Biochemist: What are the starting sequences, and how does the design sit?

The target, a Bacteroidota protein with an antitoxin Xre/MbcA/ParS-like toxin-binding domain: MSKKFILEEPAIAYNILDDKDAYSLIYAIKKGIKYTFFEQLSKLGPFTSRDWSGFLHLSERSMQRYKKDGGIFGTVSSEKIVEITMLYKYGVSVFGEKQKFDSWLNIKNVALGGIKPKELLDTSFGIGLIKDELSNIEYGVLA

The starting minibinder, 90 residues long: MARRLGRRLVEEVLRYYGGNPRARRFIERRYEQIKNAGISDKDFLRNIRNFFVLLRRLKEPKNSKDPESRRFARIMKRIERELERAIRSE

Folding the sequences together gives this model.
Amino acid sequence: MSKKFILEEPAIAYNILDDKDAYSLIYAIKKGIKYTFFEQLSKLGPFTSRDWSGFLHLSERSMQRYKKDGGIFGTVSSEKIVEITMLYKYGVSVFGEKQKFDSWLNIKNVALGGIKPKELLDTSFGIGLIKDELSNIEYGVLA
Amino acid sequence: MARRLGRRLVEEVLRYYGGNPRARRFIERRYEQIKNAGISDKDFLRNIRNFFVLLRRLKEPKNSKDPESRRFARIMKRIERELERAIRSE
């Protein structure tokens, strides 16, 4: 039984996406993320409901509607949810501690043009810049 | 005062990279970028602290029995605490 191709119910939220391969993630994104699953993913990080509204380019009213209706996010929003969640888990892994990565996300960063890294999460280019910065530090000193 | 502290601590960290000229150049370039960014002393120290946290994590040994790696981690943790105190003072 391959569990890699299907996102599971809430009981696995704390280890979400840890063992997922790319095809399982693509399948889940195309099916759409349920609001209840998003709610669990959102608890992993320090982001508020307003932050997520901005990341997903959805009004807070739309977000409340998904919550009330138990709705399923469209593919674009679902991809952003997965993308940001994966970046968050990667960043925590790099910093070794949730609190240190959370702090880093909220401090103006010279290497990222003097803005807070969390301000880059609303576009795929911005997420890429964060990934590049974390990777550049790793590559720069591990030689 | 914040700037002198940052300089002193970067020099201390660079000593642990004495045999790795590529890493030394990368660290020096990042320090210069932070120093020259025209940011507040508090944000200067925060950027230095965050960079040093990453350096400690990346050099931290998979097996913590290595005495040299444990010494580096202890020194870096002391440096991080010193930066945290200075950040609170700004």

Structural biologist: All structures and outcomes here are computed, not measured. The binder lays its second and third helices against the target. Its Phe26, Phe51, Leu54, Leu55 and Leu58 cover a largely nonpolar patch around target Ile137 and Val141. Binder Arg30 pairs with target Glu133, while Asn47 and Arg57 hydrogen-bond to the target's backbone. This design is our first reference.

Biochemist: Is the mutant with Phe26→Val and Gln33→Val predicted to bind more strongly?

Structural biologist: No, it appears to bind far more weakly, and cannot be placed reliably. In helix 2, Phe26 spans target Asn136, Ile137, Gly140 and Val141, and Gln33 meets target Val110. Valine probably cannot cover the ring's footprint, though either replacement could be responsible.

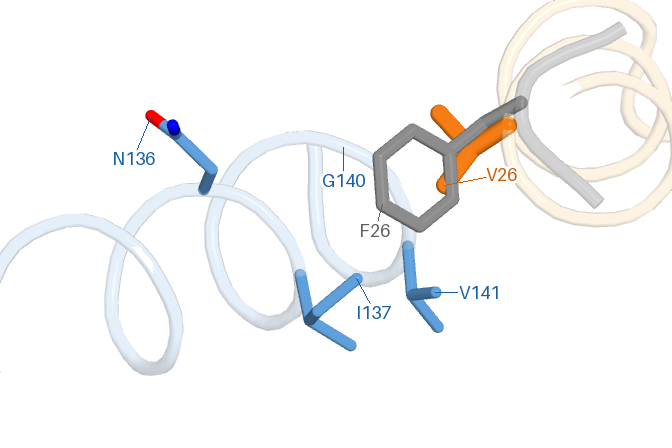
Phe26→Val near target Asn136, Ile137, Gly140 and Val141, with the old side chain gray, the new one orange and target residues blue. These views use one predicted model apiece and draw its polar contacts as dashes; only those that persist from model to model count as bonds in the text.

Biochemist: What happens when the binder carries Leu54→Tyr and Leu58→Val?

Structural biologist: Predicted binding deteriorates sharply, leaving no trustworthy arrangement. In helix 3, Leu54 nestles against target Val94, Phe95 and Ile137, and Leu58 against target Ile137 and Glu138. Tyrosine may crowd the first site while valine underfills the second.

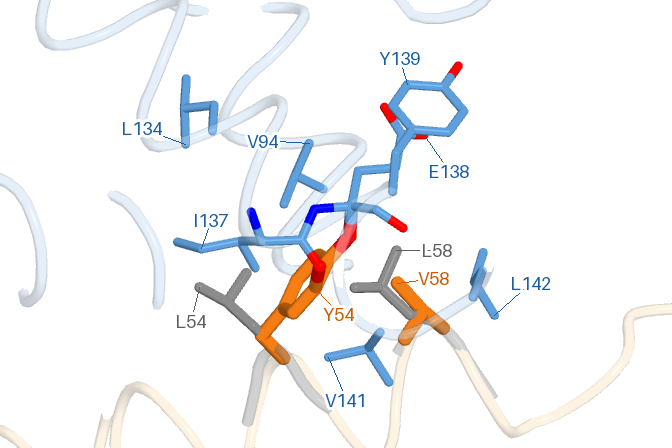
Leu54→Tyr and Leu58→Val near target Val94, Leu134, Ile137 and Glu138.

Biochemist: In which direction do Ile34→Leu and Phe51→Val push binding?

Structural biologist: Downward, in the prediction, and the docking becomes uncertain. Ile34 only grazes target Val110, whereas Phe51 rests on target Ile137. Losing the ring may leave a gap, but its effect is not isolated.

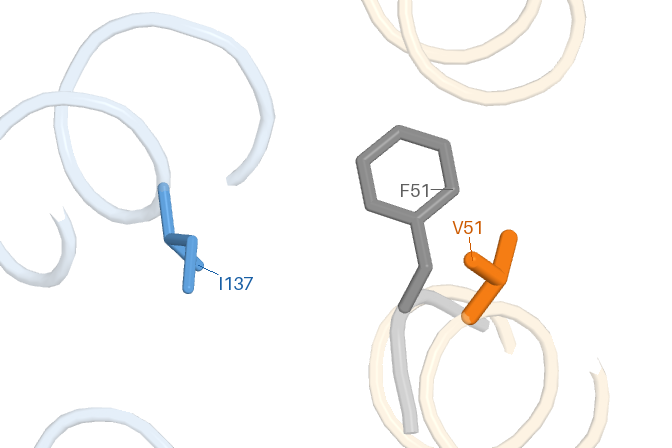
Phe51→Val beside target Ile137.

Biochemist: Is the Asn47→His, Leu58→Tyr mutant predicted to bind more strongly?

Structural biologist: No, it appears much weaker, with no dependable placement. Asn47, in helix 3, hydrogen-bonds to the backbone of target Lys108 and Val110, a geometry histidine may not reproduce. Tyrosine might also bury its hydroxyl unfavorably near target Ile137.

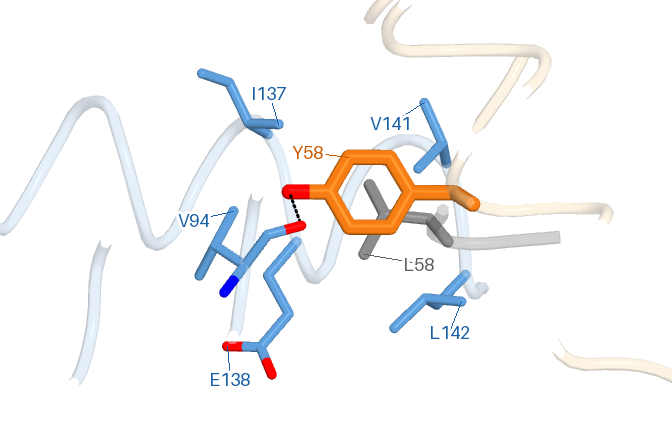
Leu58→Tyr near target Val94, Ile137, Glu138 and Val141.

Biochemist: What happens with Phe26→Leu and Asn50→Leu?

Structural biologist: Modelled binding falls steeply, and the complex is unresolved. Asn50, in helix 3, lies against target Trp104, a reasonable neighbor for leucine. I suspect the loss of Phe26's broad, flat face, though the pair cannot be separated here.

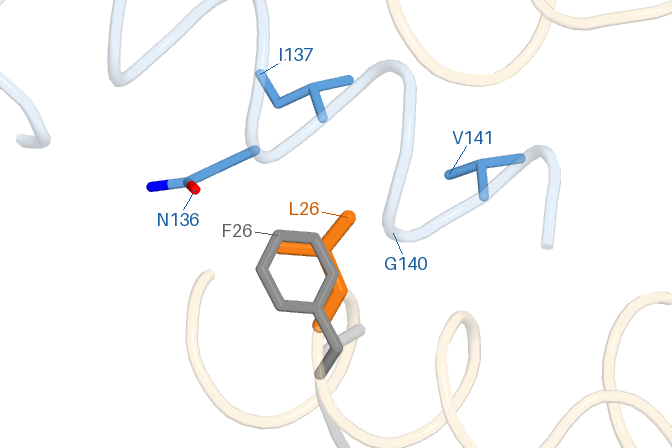
Phe26→Leu near target Asn136, Ile137, Gly140 and Val141.

Biochemist: Which way do Arg22→Lys and Phe51→Ile push binding?

Structural biologist: Far downward, as computed, without a credible docking. Arg22 touches target Ala143, and lysine keeps its charge. Isoleucine keeps position 51 nonpolar, but perhaps cannot match the ring's fit against target Ile137.

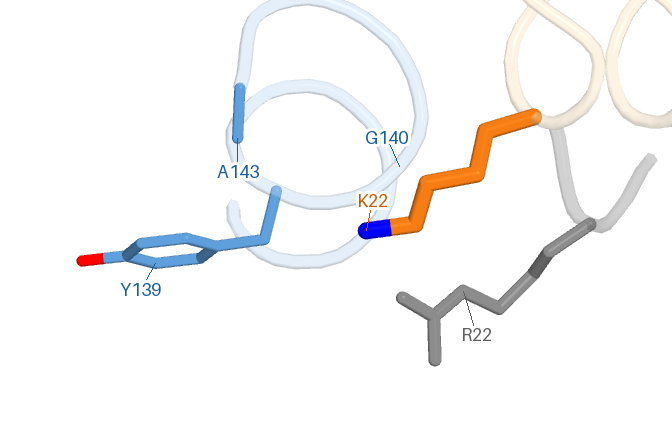
Arg22→Lys near target Tyr139, Gly140 and Ala143.

Biochemist: Are Ile39→Gln and Leu55→Met predicted to strengthen binding?

Structural biologist: No, it appears weaker, and the binder's position is doubtful. Ile39, in a loop, contacts target Val110, and Leu55 contacts target Val141. A polar amide and a more flexible chain may each suit these valines less well.

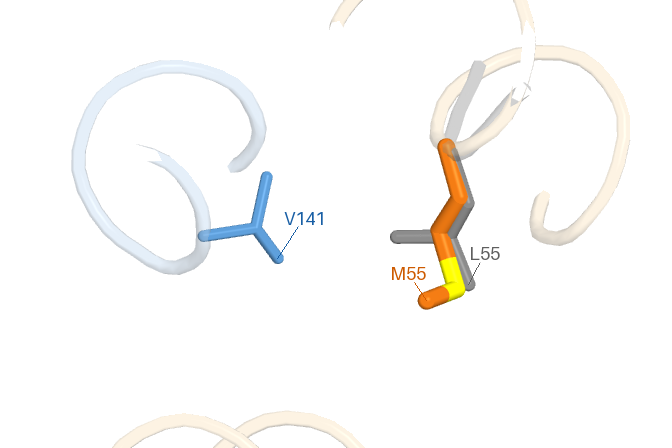
Leu55→Met beside target Val141, with the mutant laid onto the reference's pose.

Biochemist: What happens when the binder carries Asn50→Tyr and Leu55→His?

Structural biologist: Binding is expected to deteriorate greatly, and no convincing complex emerges. Tyrosine may be too bulky beside target Trp104, and histidine too polar for Leu55's place against target Val141.

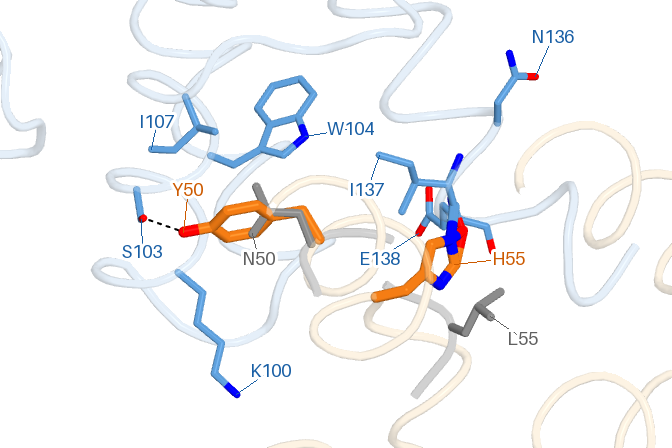
Asn50→Tyr and Leu55→His near target Lys100, Trp104, Ile107 and Ile137.

Biochemist: In which direction do Gln33→Glu and Glu80→Ala push binding?

Structural biologist: Downward, by prediction, with the placement again unsure. Glutamate puts a charge where Gln33 meets nonpolar target Val110. Glu80, in helix 4, only brushes target Lys100, but alanine removes any attraction between them. Either could matter.

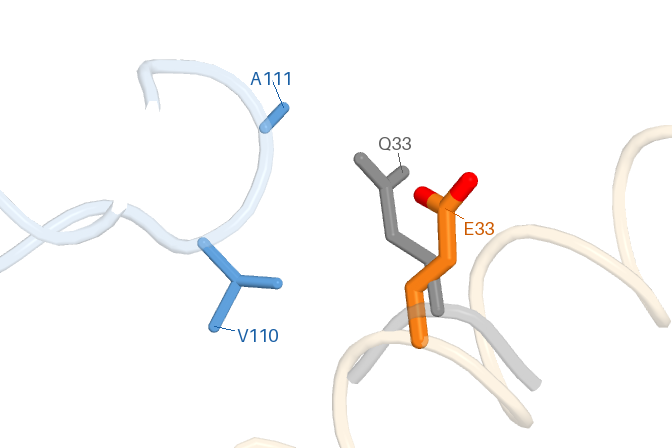
Gln33→Glu near target Val110 and Ala111.

Biochemist: Is the Arg46→Gln, Leu58→Phe mutant predicted to bind more strongly?

Structural biologist: Yes, it appears to bind far more strongly, and becomes the reference. Gln46, in helix 3, touches target Ile107 as arginine did. Phe58 keeps leucine's contacts with target Ile137 and Glu138 and also reaches Val94 and Leu134. Binder Arg57 gains a backbone hydrogen bond to target Val94 but loses touch with Gly96. The ring plausibly fills a nonpolar hollow without tyrosine's hydroxyl, although Gln46 may share the credit.

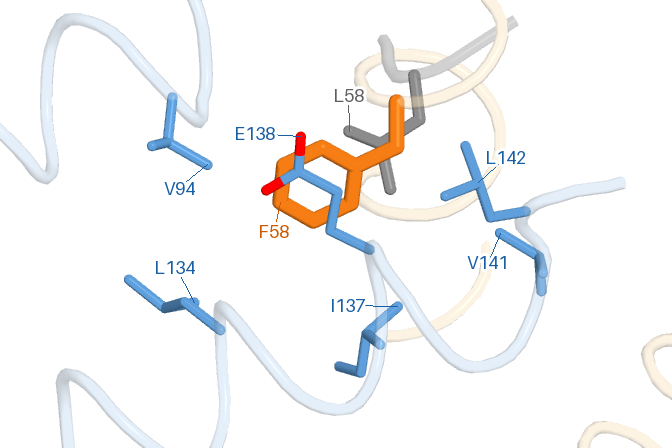
Leu58→Phe near target Val94, Leu134, Ile137 and Glu138.

Biochemist: What happens on adding Asn50→Leu and Pro61→Lys?

Structural biologist: Predicted binding improves, so both join the reference. Leu50 retains target Trp104 and adds Ile107, nonpolar company that suits it. Pro61 had no stable contact, whereas Lys61 forms a salt bridge with target Glu138. Binder Arg49 now hydrogen-bonds to target Ser103, Lys62 meets target Leu142, and Arg57 regains target Gly96, though binder Glu84 loses a salt bridge to target Lys100. Leu50's acceptance here casts more suspicion on its earlier partner, Phe26→Leu.

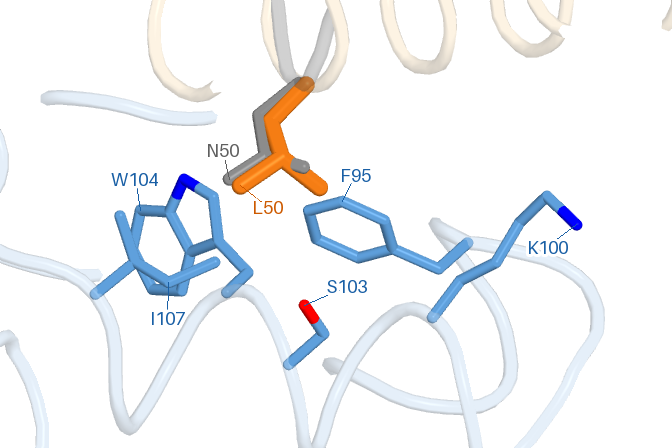
Asn50→Leu near target Phe95, Trp104 and Ile107.

Biochemist: Which way do Asn47→Gln and Phe58→Leu push binding?

Structural biologist: Steeply downward, as modelled, with no reliable docking. Leucine gives up the ring that reached target Val94, and glutamine lengthens the side chain bonded to the target's Lys108 and Val110 backbone. The result fits a preference for Phe58 without proving it.

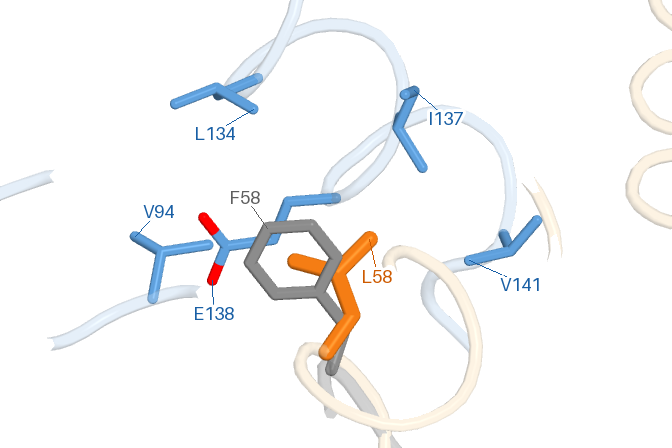
Phe58→Leu near target Val94, Leu134, Ile137 and Glu138, with the mutant laid onto the reference's pose.

Biochemist: Is the Ile48→Leu, Lys59→Val mutant predicted to bind more strongly?

Structural biologist: No, it appears comparable, so the reference stands. Neither helix 3 position held a lasting contact; Leu48 still has none, and Val59 just skims target Leu142. Binder Tyr17 and Asn20 gain backbone hydrogen bonds to target Val141 and Ala143 respectively, without evident net benefit.

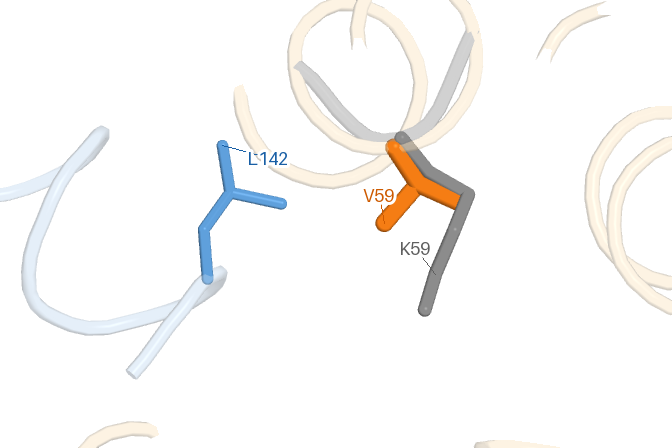
Lys59→Val beside target Leu142.

Biochemist: What happens with Asn47→Gln and Arg57→Asn?

Structural biologist: Computed binding deteriorates severely. Gln47 preserves asparagine's hydrogen bonds and adds contact with target Asn109. Arg57 bonded to the backbone of target Ser93 and Val94 while lying along Phe95 and Gly96. Asn57 bonds to Val94 and Phe95 but gives up that packing, and the binder's Arg49 loses its bond to target Ser103. Arginine's long reach may be what is missed.

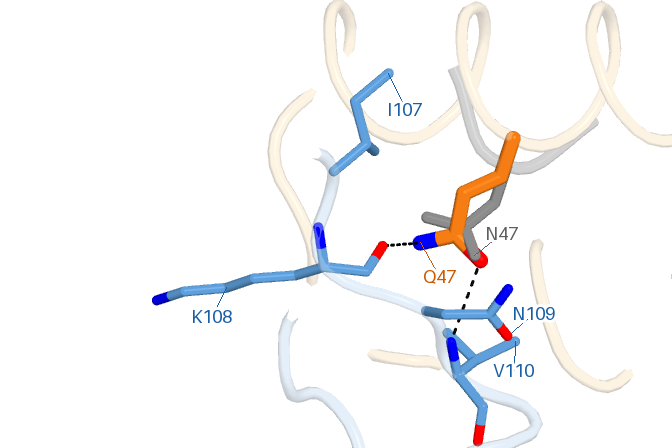
Asn47→Gln near target Ile107, Lys108, Asn109 and Val110.

Biochemist: In which direction do Arg30→Lys and Arg57→Glu push binding?

Structural biologist: Far downward, in the prediction. Lys30, in helix 2, keeps the salt bridge to target Glu133. Glu57 still touches target Phe95 and pairs with target Lys100, but its carboxylate cannot donate arginine's backbone hydrogen bonds. Binder Lys61 also loses target Glu138. The new charge pair seems poor compensation.

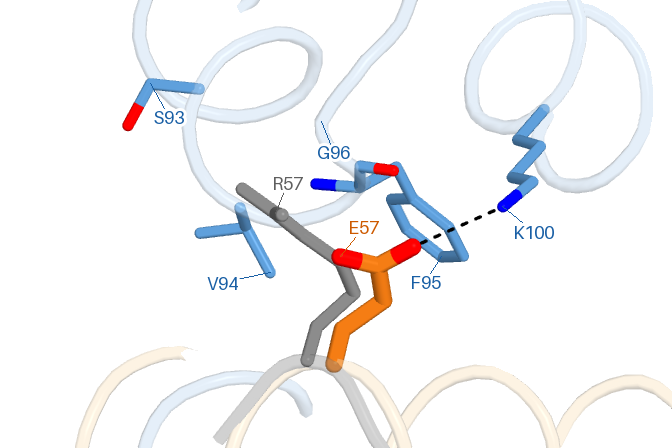
Arg57→Glu near target Ser93, Val94, Phe95, Gly96 and Lys100.

Biochemist: Is Arg30→Lys with Arg57→Asn predicted to strengthen binding?

Structural biologist: No, it appears far weaker. Lys30 again pairs with target Glu133, but Asn57 keeps only the bond to target Val94, and Lys61's salt bridge disappears. Every mutant lacking Arg57 fares badly, suggesting that it matters, although it is never replaced alone.

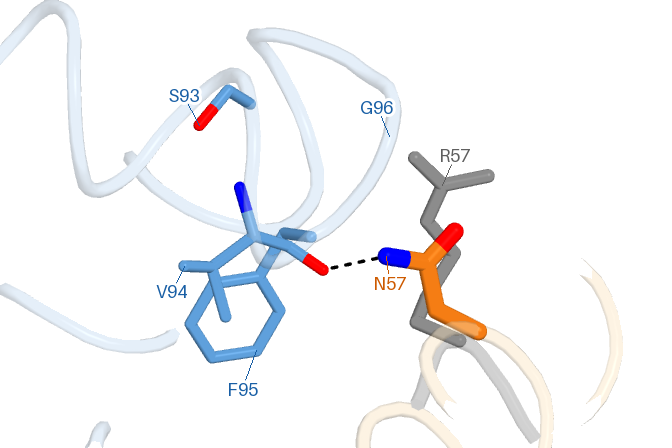
Arg57→Asn near target Ser93, Val94, Phe95 and Gly96.

Biochemist: What happens when the binder carries Ile34→Pro and Ala37→Ser?

Structural biologist: Predicted binding drops heavily. Ile34 and the loop residue Ala37 both rest against target Val110 in the reference; neither replacement does, and binder Asn47 loses its bond to that valine. Proline may distort helix 2, and serine is more polar than alanine. New contacts from binder Tyr17 and Phe26 to target Leu142 apparently do not compensate.

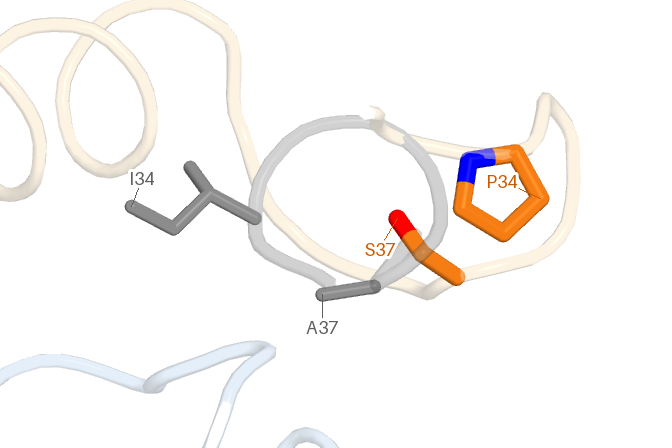
Ile34→Pro and Ala37→Ser, with the old binder laid onto the new pose and no target residue close enough to draw.

Biochemist: Which design is best overall?

Structural biologist: The one carrying Arg46→Gln, Asn50→Leu, Leu58→Phe and Pro61→Lys. It is predicted to bind far better than the start, with a confidently modelled interface.

Its sequence: MARRLGRRLVEEVLRYYGGNPRARRFIERRYEQIKNAGISDKDFLQNIRLFFVLLRRFKEKKNSKDPESRRFARIMKRIERELERAIRSE

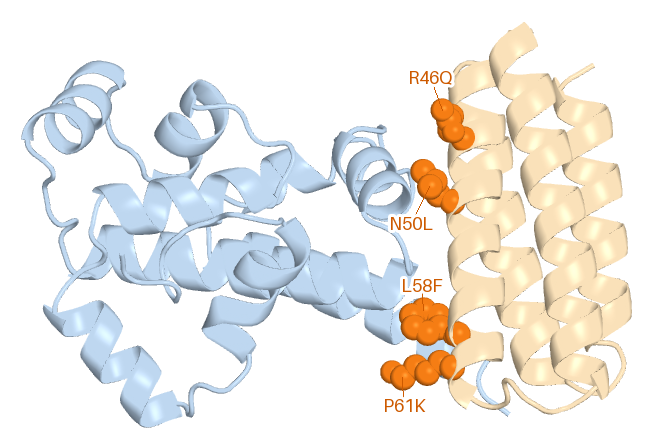
The final complex, with the target pale blue, the binder pale orange and side chains differing from the start as orange spheres.

Biochemist: So what does this target want from a binder?

Structural biologist: The replacements come in pairs, so individual preferences are inferences. The predictions favor a nonpolar center: binder Phe26, Phe51 and Phe58, with Leu54 and Leu55, covering target Val94, Phe95, Leu134, Ile137 and Val141. They also favor Leu50 against target Trp104 and Ile107, with Gln46 alongside, and uncharged side chains at binder positions 33, 34 and 37 around target Val110.

Around that center, they favor hydrogen-bond donors for the target's backbone: Asn47 at Lys108 and Val110, and the long Arg57 at Ser93 and Val94. Positive charges at binder positions 30 and 61 complement target Glu133 and Glu138.

They disfavor shrinking the phenylalanines, putting tyrosine or histidine into the closely fitted sites of helix 3, shortening Arg57 or reversing its charge, and placing proline in helix 2.